# Substitutions in a nanobody against acetolactate synthase

The target is acetolactate synthase from Pseudomonadota.

Target sequence: MSTLPSRPAASARPPTACFSVHAVAEPAVMPRVLEHFAKRGFVPTAWHSLVETATGELTIDLQVEGLDMELAQVIAASLRQIVSVETVLMSEKRVALTA

Starting nanobody, numbered sequentially along the chain: EVQLVESGGGVVQPGGSLRLSCAASGFAVSTRFMYWYRQAAGIERELIASIFRTGRPFYVKSVKGRFTISRDNSENTMYLQMNSLRAEDTGLYYCAKREFYADDSSFPDVEVKDYWGQGTLVTVSS

Modelled complex:
């Protein structure tokens, strides 16, 4: 018997990617970030942004259903090249432990 | 390893000027948001100025117009020019950077690690 993948159903079902983007609060940042998803045909399925007025900084927390981790890493690398962006964290959304 | 070393503090009269330096190692100052904080005796550290990757500064109200943050990317050093100093500017001045991170077990919680220098003392007294 060949060894089966520990999570074959998970590899057949695209995961949800979560991004946390920390940037300067400038008008062009959110359109620029969104463009990197739109040009690949993705619509963020959740988007929360917050300006910290005490520092002039912007945080964008977003989720994209159906975005695999390999492509999500490529997108994260592209977002890090935006000069107004300091930090991009990307991780897979945790599902219930029944997975 | 990330290290930050402040220098340039000293004793100055009210109305005087000082220039603080923050020498960084282990990362390039041009790639991160960088910060100056200060701490007076018995008070928590307070943010006073930031410099973003673009070089654009941000100042809190109490120092705006008197302090100027800058950096020299070739020297990997950040500066704080302090003019029109007042007694309430007395304190220990720190430069800082932040790092945001999350591991798989902490999703979706984002964690913050702050890196500080040792501080440089500024005393404004007549």
């Amino acid at each position: 018997m060949s060894t089966l993948p520990s999570r074959p159903a998970a590899s057949a079902r695209p995961p949800t990617a979560c991004f946390s983007v920390h940037a300067v609060a400038e008008p062009a940042v959110m359109p620029r970030v969104l463009e990197h998803f739109a040009k690949r045909g993705f619509v963020p399925t959740a988007w929360h942004s917050l300006v910290e007025t005490a520092t002039g900084e912007l945080t964008i927390d977003l989720q994209v259903e159906g975005l695999d981790m390999e492509l999500a890493q490529v997108i994260a690398a592209s977002l890090r090249q935006i000069v107004s962006v300091e930090t991009v964290l990307m991780s897979e959304k945790r599902v219930a432990l029944t997975a | 390893e990330v290290q930050l070393v402040e220098s340039g503090g000293g004793v100055v009269q009210p109305g005087g000027s000082l220039r603080l330096s923050c020498a960084a190692s282990g990362f390039a100052v041009s790639t991160r948001f960088m910060y100056w904080y200060r701490q007076a005796a018995g008070i928590e550290r307070e943010l006073i100025a930031s410099i973003f990757r673009t070089g654009r500064p941000f100042y809190v109200k109490s120092v705006k117009g008197r302090f100027t943050i800058s950096r020299d990317n070739s020297e990997n050093t950040m500066y704080l020019q302090m003019n029109s100093l007042r007694a309430e500017d007395t304190g220990l001045y720190y430069c800082a950077k932040r790092e945001f991170y999350a591991d798989d077990s902490s999703f979706p919680d984002v964690e913050v690690k702050d890196y500080w220098g040792q501080g440089t003392l500024v005393t404004v007294s007549s």

Every structure and every judgment about binding here is computed rather than measured.

## Trial 1: Tyr101Phe

Tyr101, in the binder's CDR3, only grazes target Leu89. Removing its hydroxyl leaves predicted binding about the same, so the starting design remains the parent, the best design so far. Phe101 is equally peripheral, which suggests that the hydroxyl contributes little.

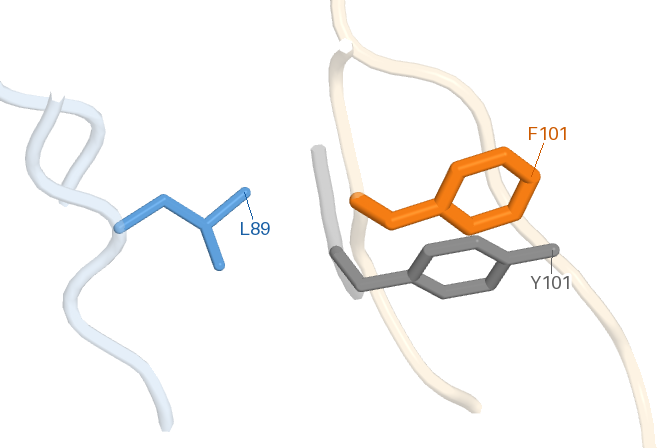
Tyr101Phe beside target Leu89, with the old side chain in gray, the new one in orange and the target's residues in blue. The close-ups each come from a single predicted structure, whose polar contacts are dashed; the text counts only contacts that most of the models share.

## Trial 2: Phe58Leu and Phe100Asn

Binder Phe58 in CDR2 lies against target Ala54, Thr55 and Gly56, while Phe100 in CDR3 rests on target His22 and Thr87. Replacing both is predicted to weaken binding. The variant cannot be placed reliably on the target. Lost aromatic packing is a plausible cause, though the two effects cannot be separated.

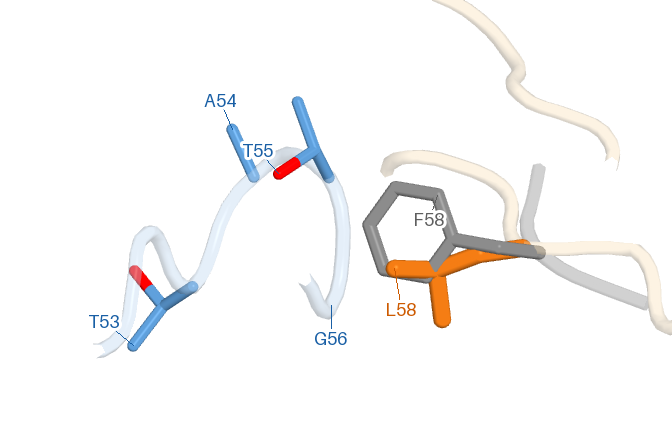
Phe58Leu with target Thr53, Ala54, Thr55 and Gly56.

## Trial 3: Arg56Lys and Asp114Tyr

Arg56 in CDR2 forms a salt bridge with target Glu26, and Asp114 in CDR3 has no persistent partner on the target. Predicted affinity is higher with this pair, and both substitutions enter the parent.

Lys56 keeps the salt bridge, and Tyr114 stays out of steady contact. The gains appear elsewhere: binder Arg32 adds a salt bridge to target Glu86 and a hydrogen bond to Thr87, and binder Arg98 pairs with target Glu57. The benefit may therefore be indirect, through the positioning of the loops.

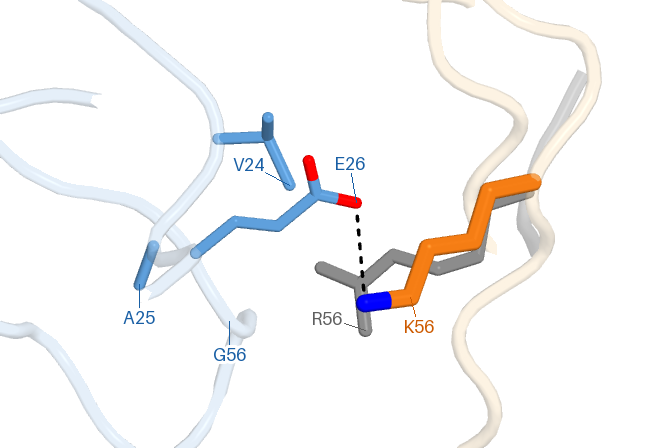
Arg56Lys near target Val24, Ala25, Glu26 and Gly56.

## Trial 4: Thr31Lys and Phe100His

Thr31 in CDR1 brushes target Glu86, and binder Phe100 covers target His22 and Thr87. Together, the substitutions are expected to hurt binding badly. No dependable model of the complex emerges. The more polar histidine may be a poor replacement for the phenyl ring, but Lys31 could also be responsible.

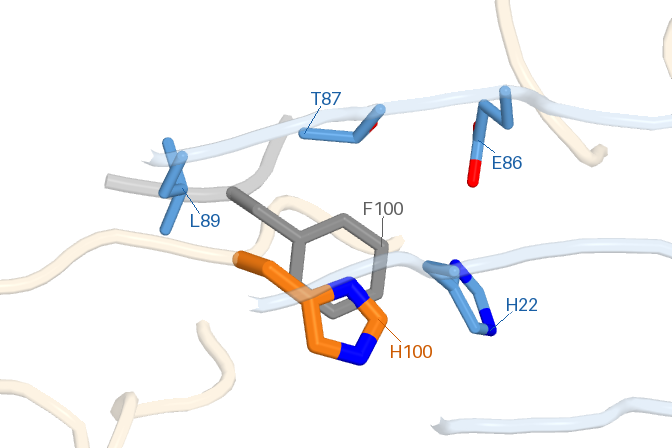
Phe100His among target His22, Glu86, Thr87 and Leu89.

## Trial 5: Val110Gln

Val110 in CDR3 makes a nonpolar contact with target Leu89. With glutamine there, predicted binding is reduced. Gln110 still meets Leu89 and adds hydrogen bonds to target Ser20 and His22, but binder Phe107 loses its own contact with Leu89. The new bonds probably do not repay the cost of taking an amide out of water and disturbing nearby packing.

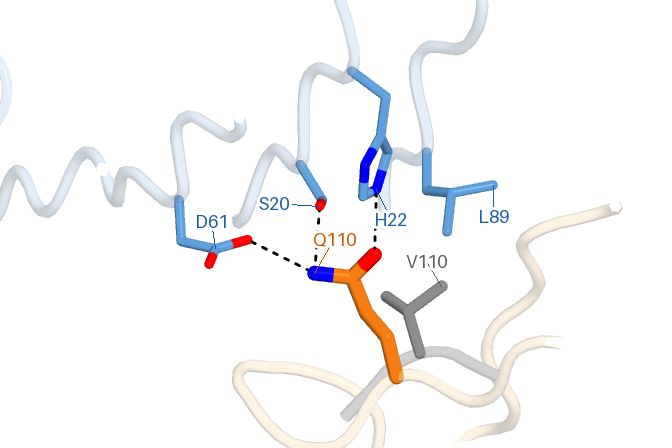
Val110Gln with target Ser20, His22, Asp61 and Leu89.

## Trial 6: Phe33His and Asp104Ala

Phe33 in CDR1 sits among target Ala23, Val24, Glu57 and Glu86, and its backbone hydrogen-bonds to Glu86. Asp104 in CDR3 only skims target Ser91 and Arg94. The pair lowers predicted affinity and leaves the binder's placement uncertain. Phe33 has more contacts to lose, making its replacement the likelier cause, although neither change is tested alone.

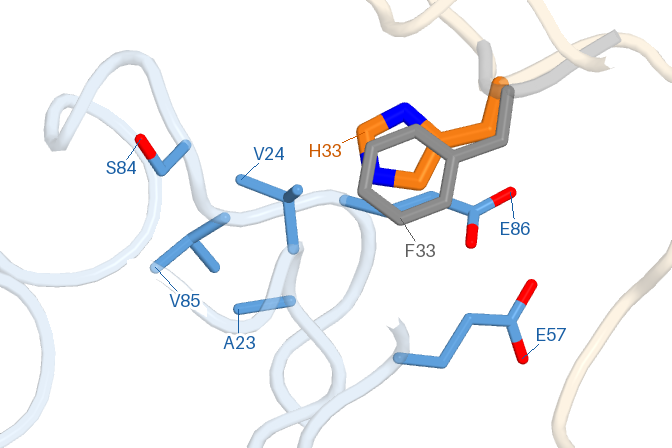
Phe33His amid target Ala23, Val24, Glu57 and Glu86.

## Trial 7: Ala102Phe

The methyl group of Ala102 in CDR3 scarcely reaches target Leu89. Phenylalanine is predicted to strengthen binding and is carried forward.

The ring lies along target Leu89, Met90 and Ser91, apparently covering strand surface that alanine leaves open. Binder Phe107 shifts from target Phe19 and Ser20 to Lys93 and Arg94, and binder Arg53 loses its packing against target Val83. The added coverage seems to outweigh these losses.

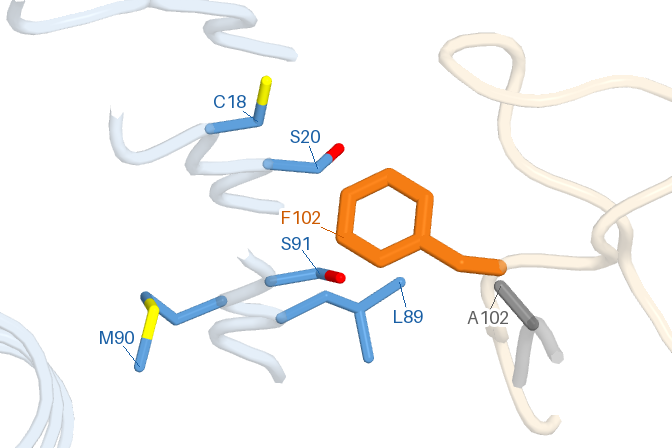
Ala102Phe with target Cys18, Ser20, Leu89, Met90 and Ser91.

## Trial 8: Phe58Tyr

This substitution adds a hydroxyl to the binder ring that rests on target Ala54, Thr55 and Gly56. Predicted affinity falls below the parent's. Tyr58 hydrogen-bonds to the backbone of Ala54 but leaves Gly56, and binder Arg32 trades its bond to target Thr87 for one to the Glu86 backbone. Accommodating the hydroxyl may cost more than its hydrogen bond returns.

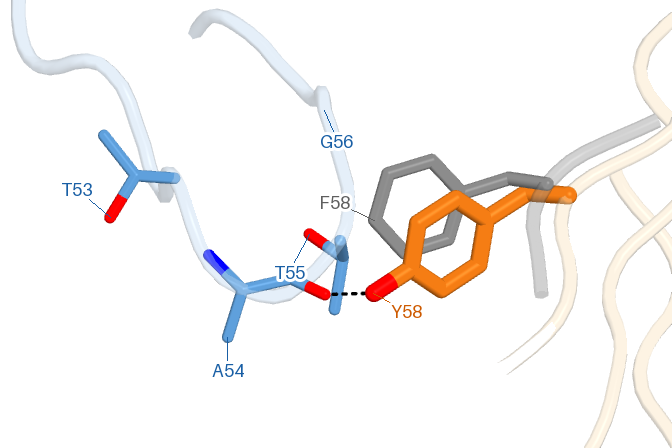
Phe58Tyr beside target Thr53 through Gly56.

## Trial 9: Arg32Ser and Asp104Gly

Binder Arg32 lies against target Glu86, forms a salt bridge with it and hydrogen-bonds to Thr87. Binder Asp104 has only a glancing contact with target Arg94. Shortening both is expected to hurt binding.

Neither new residue holds a steady contact. Binder Phe33 also loses target Ala23, Glu57 and its backbone bond to Glu86, although it picks up Val85 and binder Tyr35 gains a bond to Glu86. Arg32 may help to seat its aromatic neighbour, but added flexibility from Gly104 could matter too.

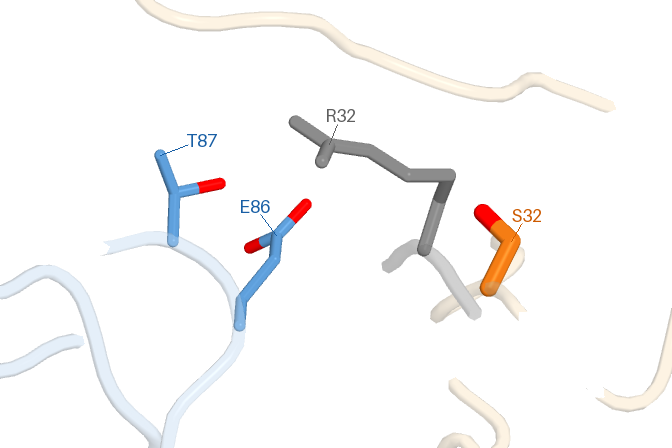
Arg32Ser facing target Glu86 and Thr87.

## Trial 10: Phe58Ile

A branched aliphatic side chain replaces the binder ring that spans target Ala54, Thr55 and Gly56. The change is predicted to weaken binding. Ile58 makes no lasting contact with the target, so hydrophobicity alone appears insufficient without the reach and flat face of the ring.

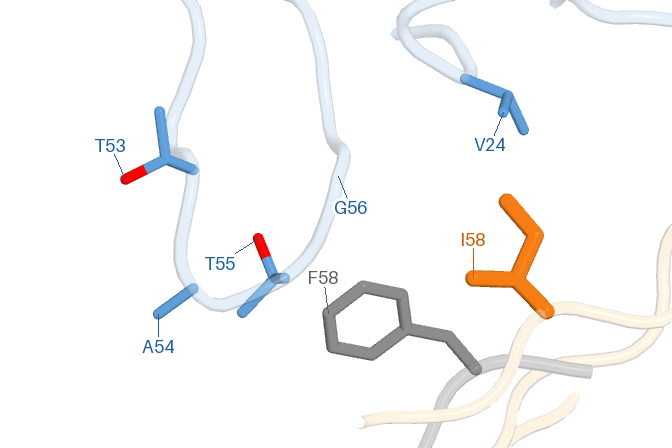
Phe58Ile with target Val24 and Thr53 through Gly56.

## Trial 11: Phe33Asn and Phe102Glu

Binder Phe33 contacts target Ala23, Val24, Glu57 and Glu86, and binder Phe102 covers target Leu89 through Ser91. Predicted binding is greatly reduced when both become polar, and no trustworthy arrangement of the complex is found. Stripping packing from two separate patches would explain this, though the share of each is unknown.

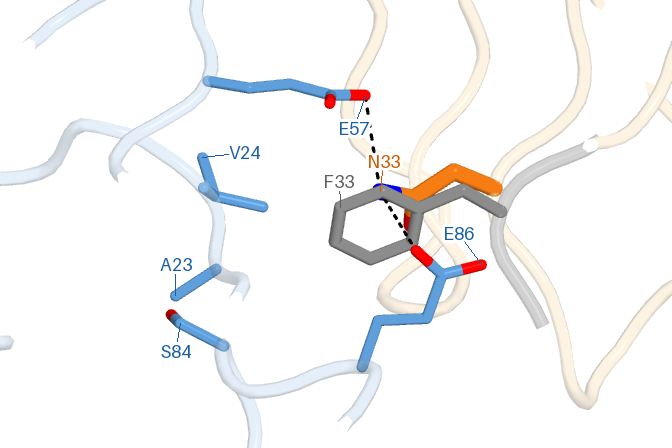
Phe33Asn among target Ala23, Val24, Glu57, Ser84 and Glu86.

## Trial 12: Tyr101Trp

Binder Tyr101, at the fringe of target Leu89, is exchanged for a larger aromatic residue. Predicted affinity is lower. Trp101 still hardly reaches Leu89, and binder Phe102 even gains a contact with target Ser20, so the contacts do not explain the result.

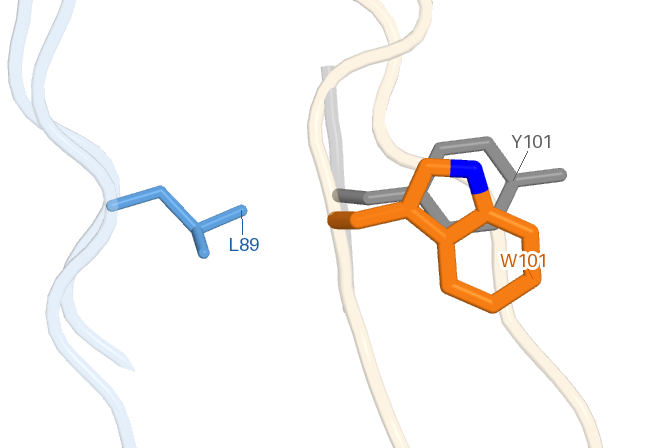
Tyr101Trp next to target Leu89.

## Trial 13: Arg98Ile and Asp104Leu

In CDR3, Arg98 forms a salt bridge with target Glu57, while Asp104 lightly touches target Arg94. Making both hydrophobic is predicted to weaken binding sharply. The variant has no reliable docked position from which to read contacts. Isoleucine cannot pair with Glu57, which is a likely cause, but Leu104 may contribute.

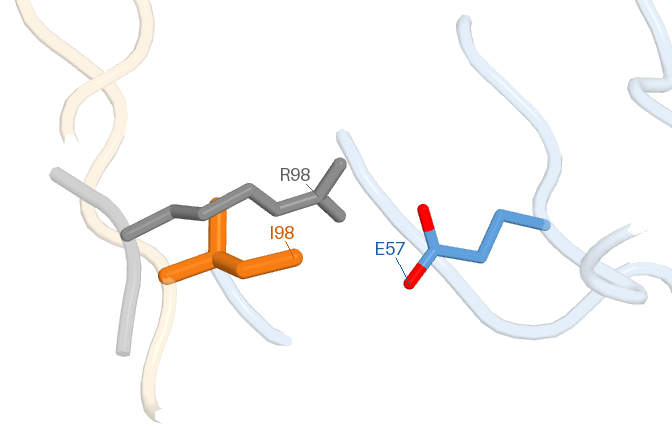
Arg98Ile opposite target Glu57.

## Trial 14: Lys56Arg

Binder Lys56, paired with target Glu26, reverts to the starting arginine. Predicted binding is essentially unchanged, and the parent keeps lysine. Arg56 makes the same salt bridge, and binder Arg53 regains contact with target Val83. Either positive residue seems to serve, which points to Asp114Tyr as the more likely source of the gain in trial 3, although the parent has changed since then.

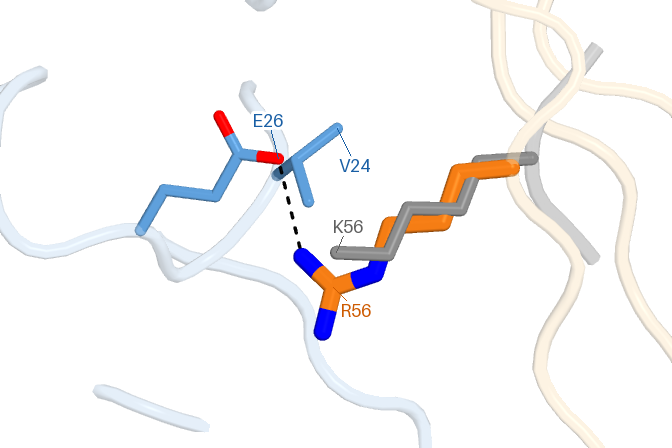
Lys56Arg with target Val24 and Glu26.

## Trial 15: Arg98Gln

Binder Arg98, the partner of target Glu57, is now changed alone to a neutral polar residue. Predicted affinity drops steeply, and the complex can no longer be modelled with confidence. This isolates the importance of Arg98 and suggests that its charge and reach toward Glu57 supply something that an amide cannot.

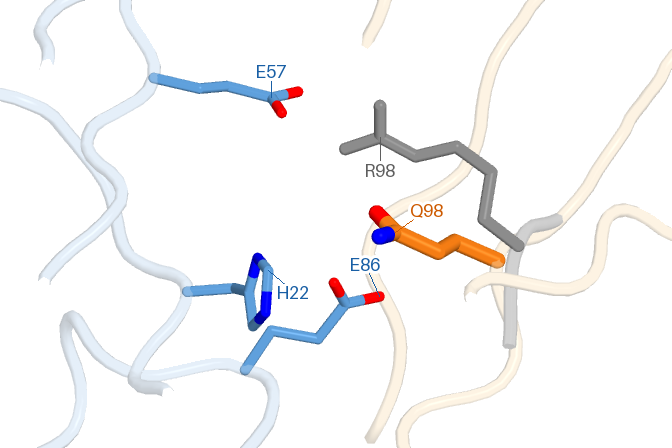
Arg98Gln laid onto the parent's pose, with target His22, Glu57 and Glu86.

## Trial 16: Phe100Tyr and Glu111Ile

Binder Phe100 rests on target His22 and Thr87, while Glu111, also in CDR3, has no stable contact with the target. Predicted binding is improved, and this variant becomes the parent.

Tyr100 keeps both contacts and extends to target Leu89, while binder Phe102 adds target Cys18 and Ser20. Ile111 finds no steady partner. CDR3 seems to settle more fully against the target's strands, but either substitution could be behind that.

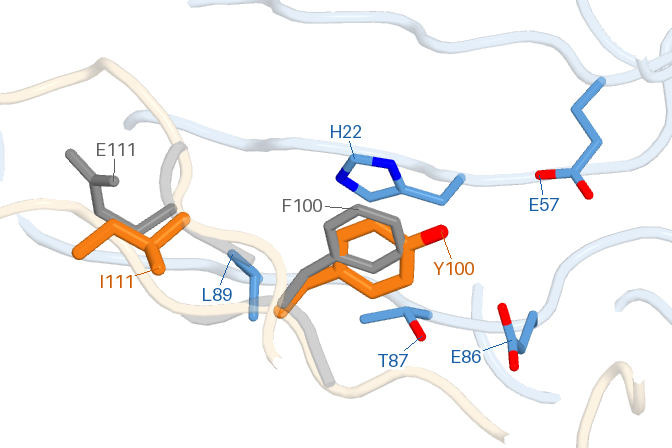
Phe100Tyr and Glu111Ile with target His22, Glu57, Glu86, Thr87 and Leu89.

## Trial 17: Tyr100Phe and Phe102Ala

Two binder residues revert: Tyr100, which touches target His22, Thr87 and Leu89, and Phe102, which covers target Cys18, Ser20 and Leu89 through Ser91. The combination is expected to hurt binding severely.

Phe100 retains the tyrosine's contacts, whereas Ala102 keeps only a faint touch on Leu89. A new salt bridge from binder Arg98 to target Glu86 does not compensate. Together with trial 7, this implicates mainly the missing ring at position 102.

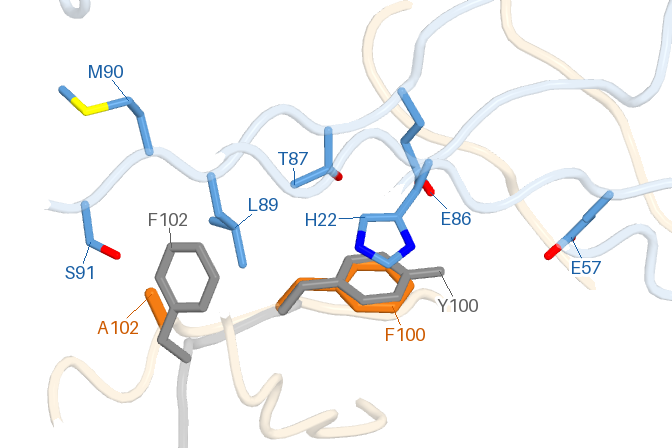
Tyr100Phe and Phe102Ala near target His22, Thr87, Leu89, Met90 and Ser91.

## Trial 18: Arg32Phe and Arg53Asn

Binder Arg32 leans on target Glu86 and hydrogen-bonds to Thr87. Arg53 in CDR2 bonds to the backbone of target Arg80, Ile82 and Val85 and lies against Val83. Replacing both arginines reduces predicted binding.

Phe32 stays against Glu86 without the Thr87 bond. Asn53 bonds to the backbone of Val83 and Val85 but no longer reaches Arg80 or Ile82, and binder Phe52 gains target Gly56. Long hydrogen-bond donors probably suit this region better, though either loss could dominate.

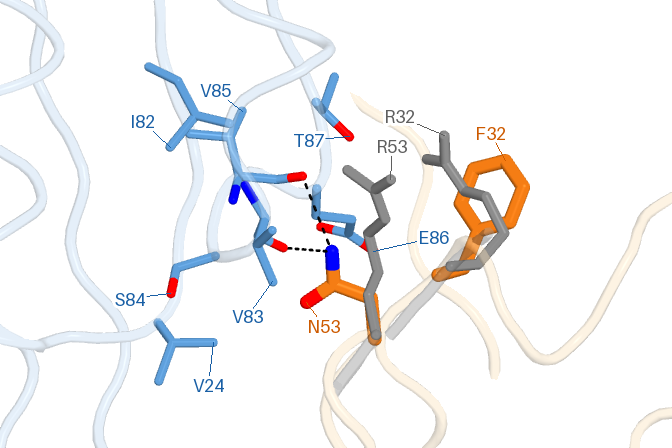
Arg53Asn and Arg32Phe with target Val24 and Ile82 through Thr87.

## Trial 19: Phe58Tyr and Phe102Ala

Binder Phe58 lies over target Ala54 through Gly56, and binder Phe102 over target Cys18, Ser20 and Leu89 through Ser91. With both changed, predicted affinity is far lower.

Tyr58 keeps its packing this time and bonds to the backbone of target Thr53. Ala102 is left just grazing Leu89, binder Tyr100 loses Leu89, and binder Phe107 loses target Lys93. Phe102 may thus support its CDR3 neighbours, while trial 8 suggests that Tyr58 adds a penalty of its own.

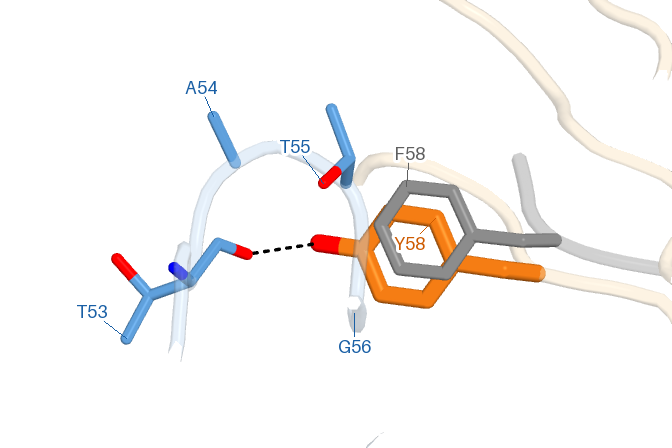
Phe58Tyr with target Thr53, Ala54, Thr55 and Gly56.

## The design with Arg56Lys, Phe100Tyr, Ala102Phe, Glu111Ile and Asp114Tyr

The best design overall comes from trial 16 and includes the substitutions kept in trials 3 and 7. Its predicted binding is much stronger than that of the starting nanobody, and its interface is modelled with moderate confidence.

Final sequence: EVQLVESGGGVVQPGGSLRLSCAASGFAVSTRFMYWYRQAAGIERELIASIFRTGKPFYVKSVKGRFTISRDNSENTMYLQMNSLRAEDTGLYYCAKREYYFDDSSFPDVIVKYYWGQGTLVTVSS

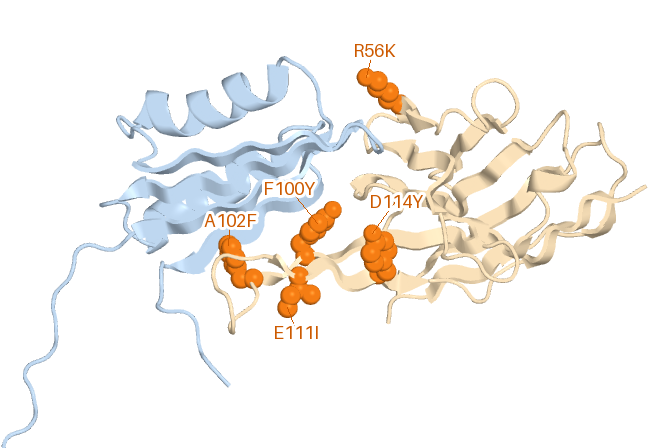
The final complex, with the target in pale blue, the binder in pale orange and the side chains that differ from the start as orange spheres.

## What this target wants from a binder

The predictions favor aromatic side chains spread across the target's strands and the adjoining loop. The clearest cases are binder Phe102, over target Cys18, Ser20 and Leu89 through Ser91, and binder Phe58, over target Ala54 through Gly56. Paired substitutions also support phenylalanine at binder position 33, near target Val24, and tyrosine or phenylalanine at 100, against target His22 and Thr87. Beside target Leu89, nonpolar valine is preferred to glutamine at 110.

Around these rings, the models favor long, positively charged side chains. Binder Arg98, facing target Glu57, has the strongest evidence. Lysine and arginine serve about equally at 56, opposite target Glu26. Binder Arg32 and Arg53 appear worth keeping for their hydrogen bonds along target Arg80 through Thr87, although neither is changed alone.

The predictions argue against neutralizing binder position 98, shrinking 102, or replacing the interface rings with small or strongly polar residues. They also disfavor isoleucine and tyrosine at 58 and tryptophan at 101. An added hydrogen bond is a poor guide by itself, since Tyr58 and Gln110 both make new ones and both lower predicted affinity.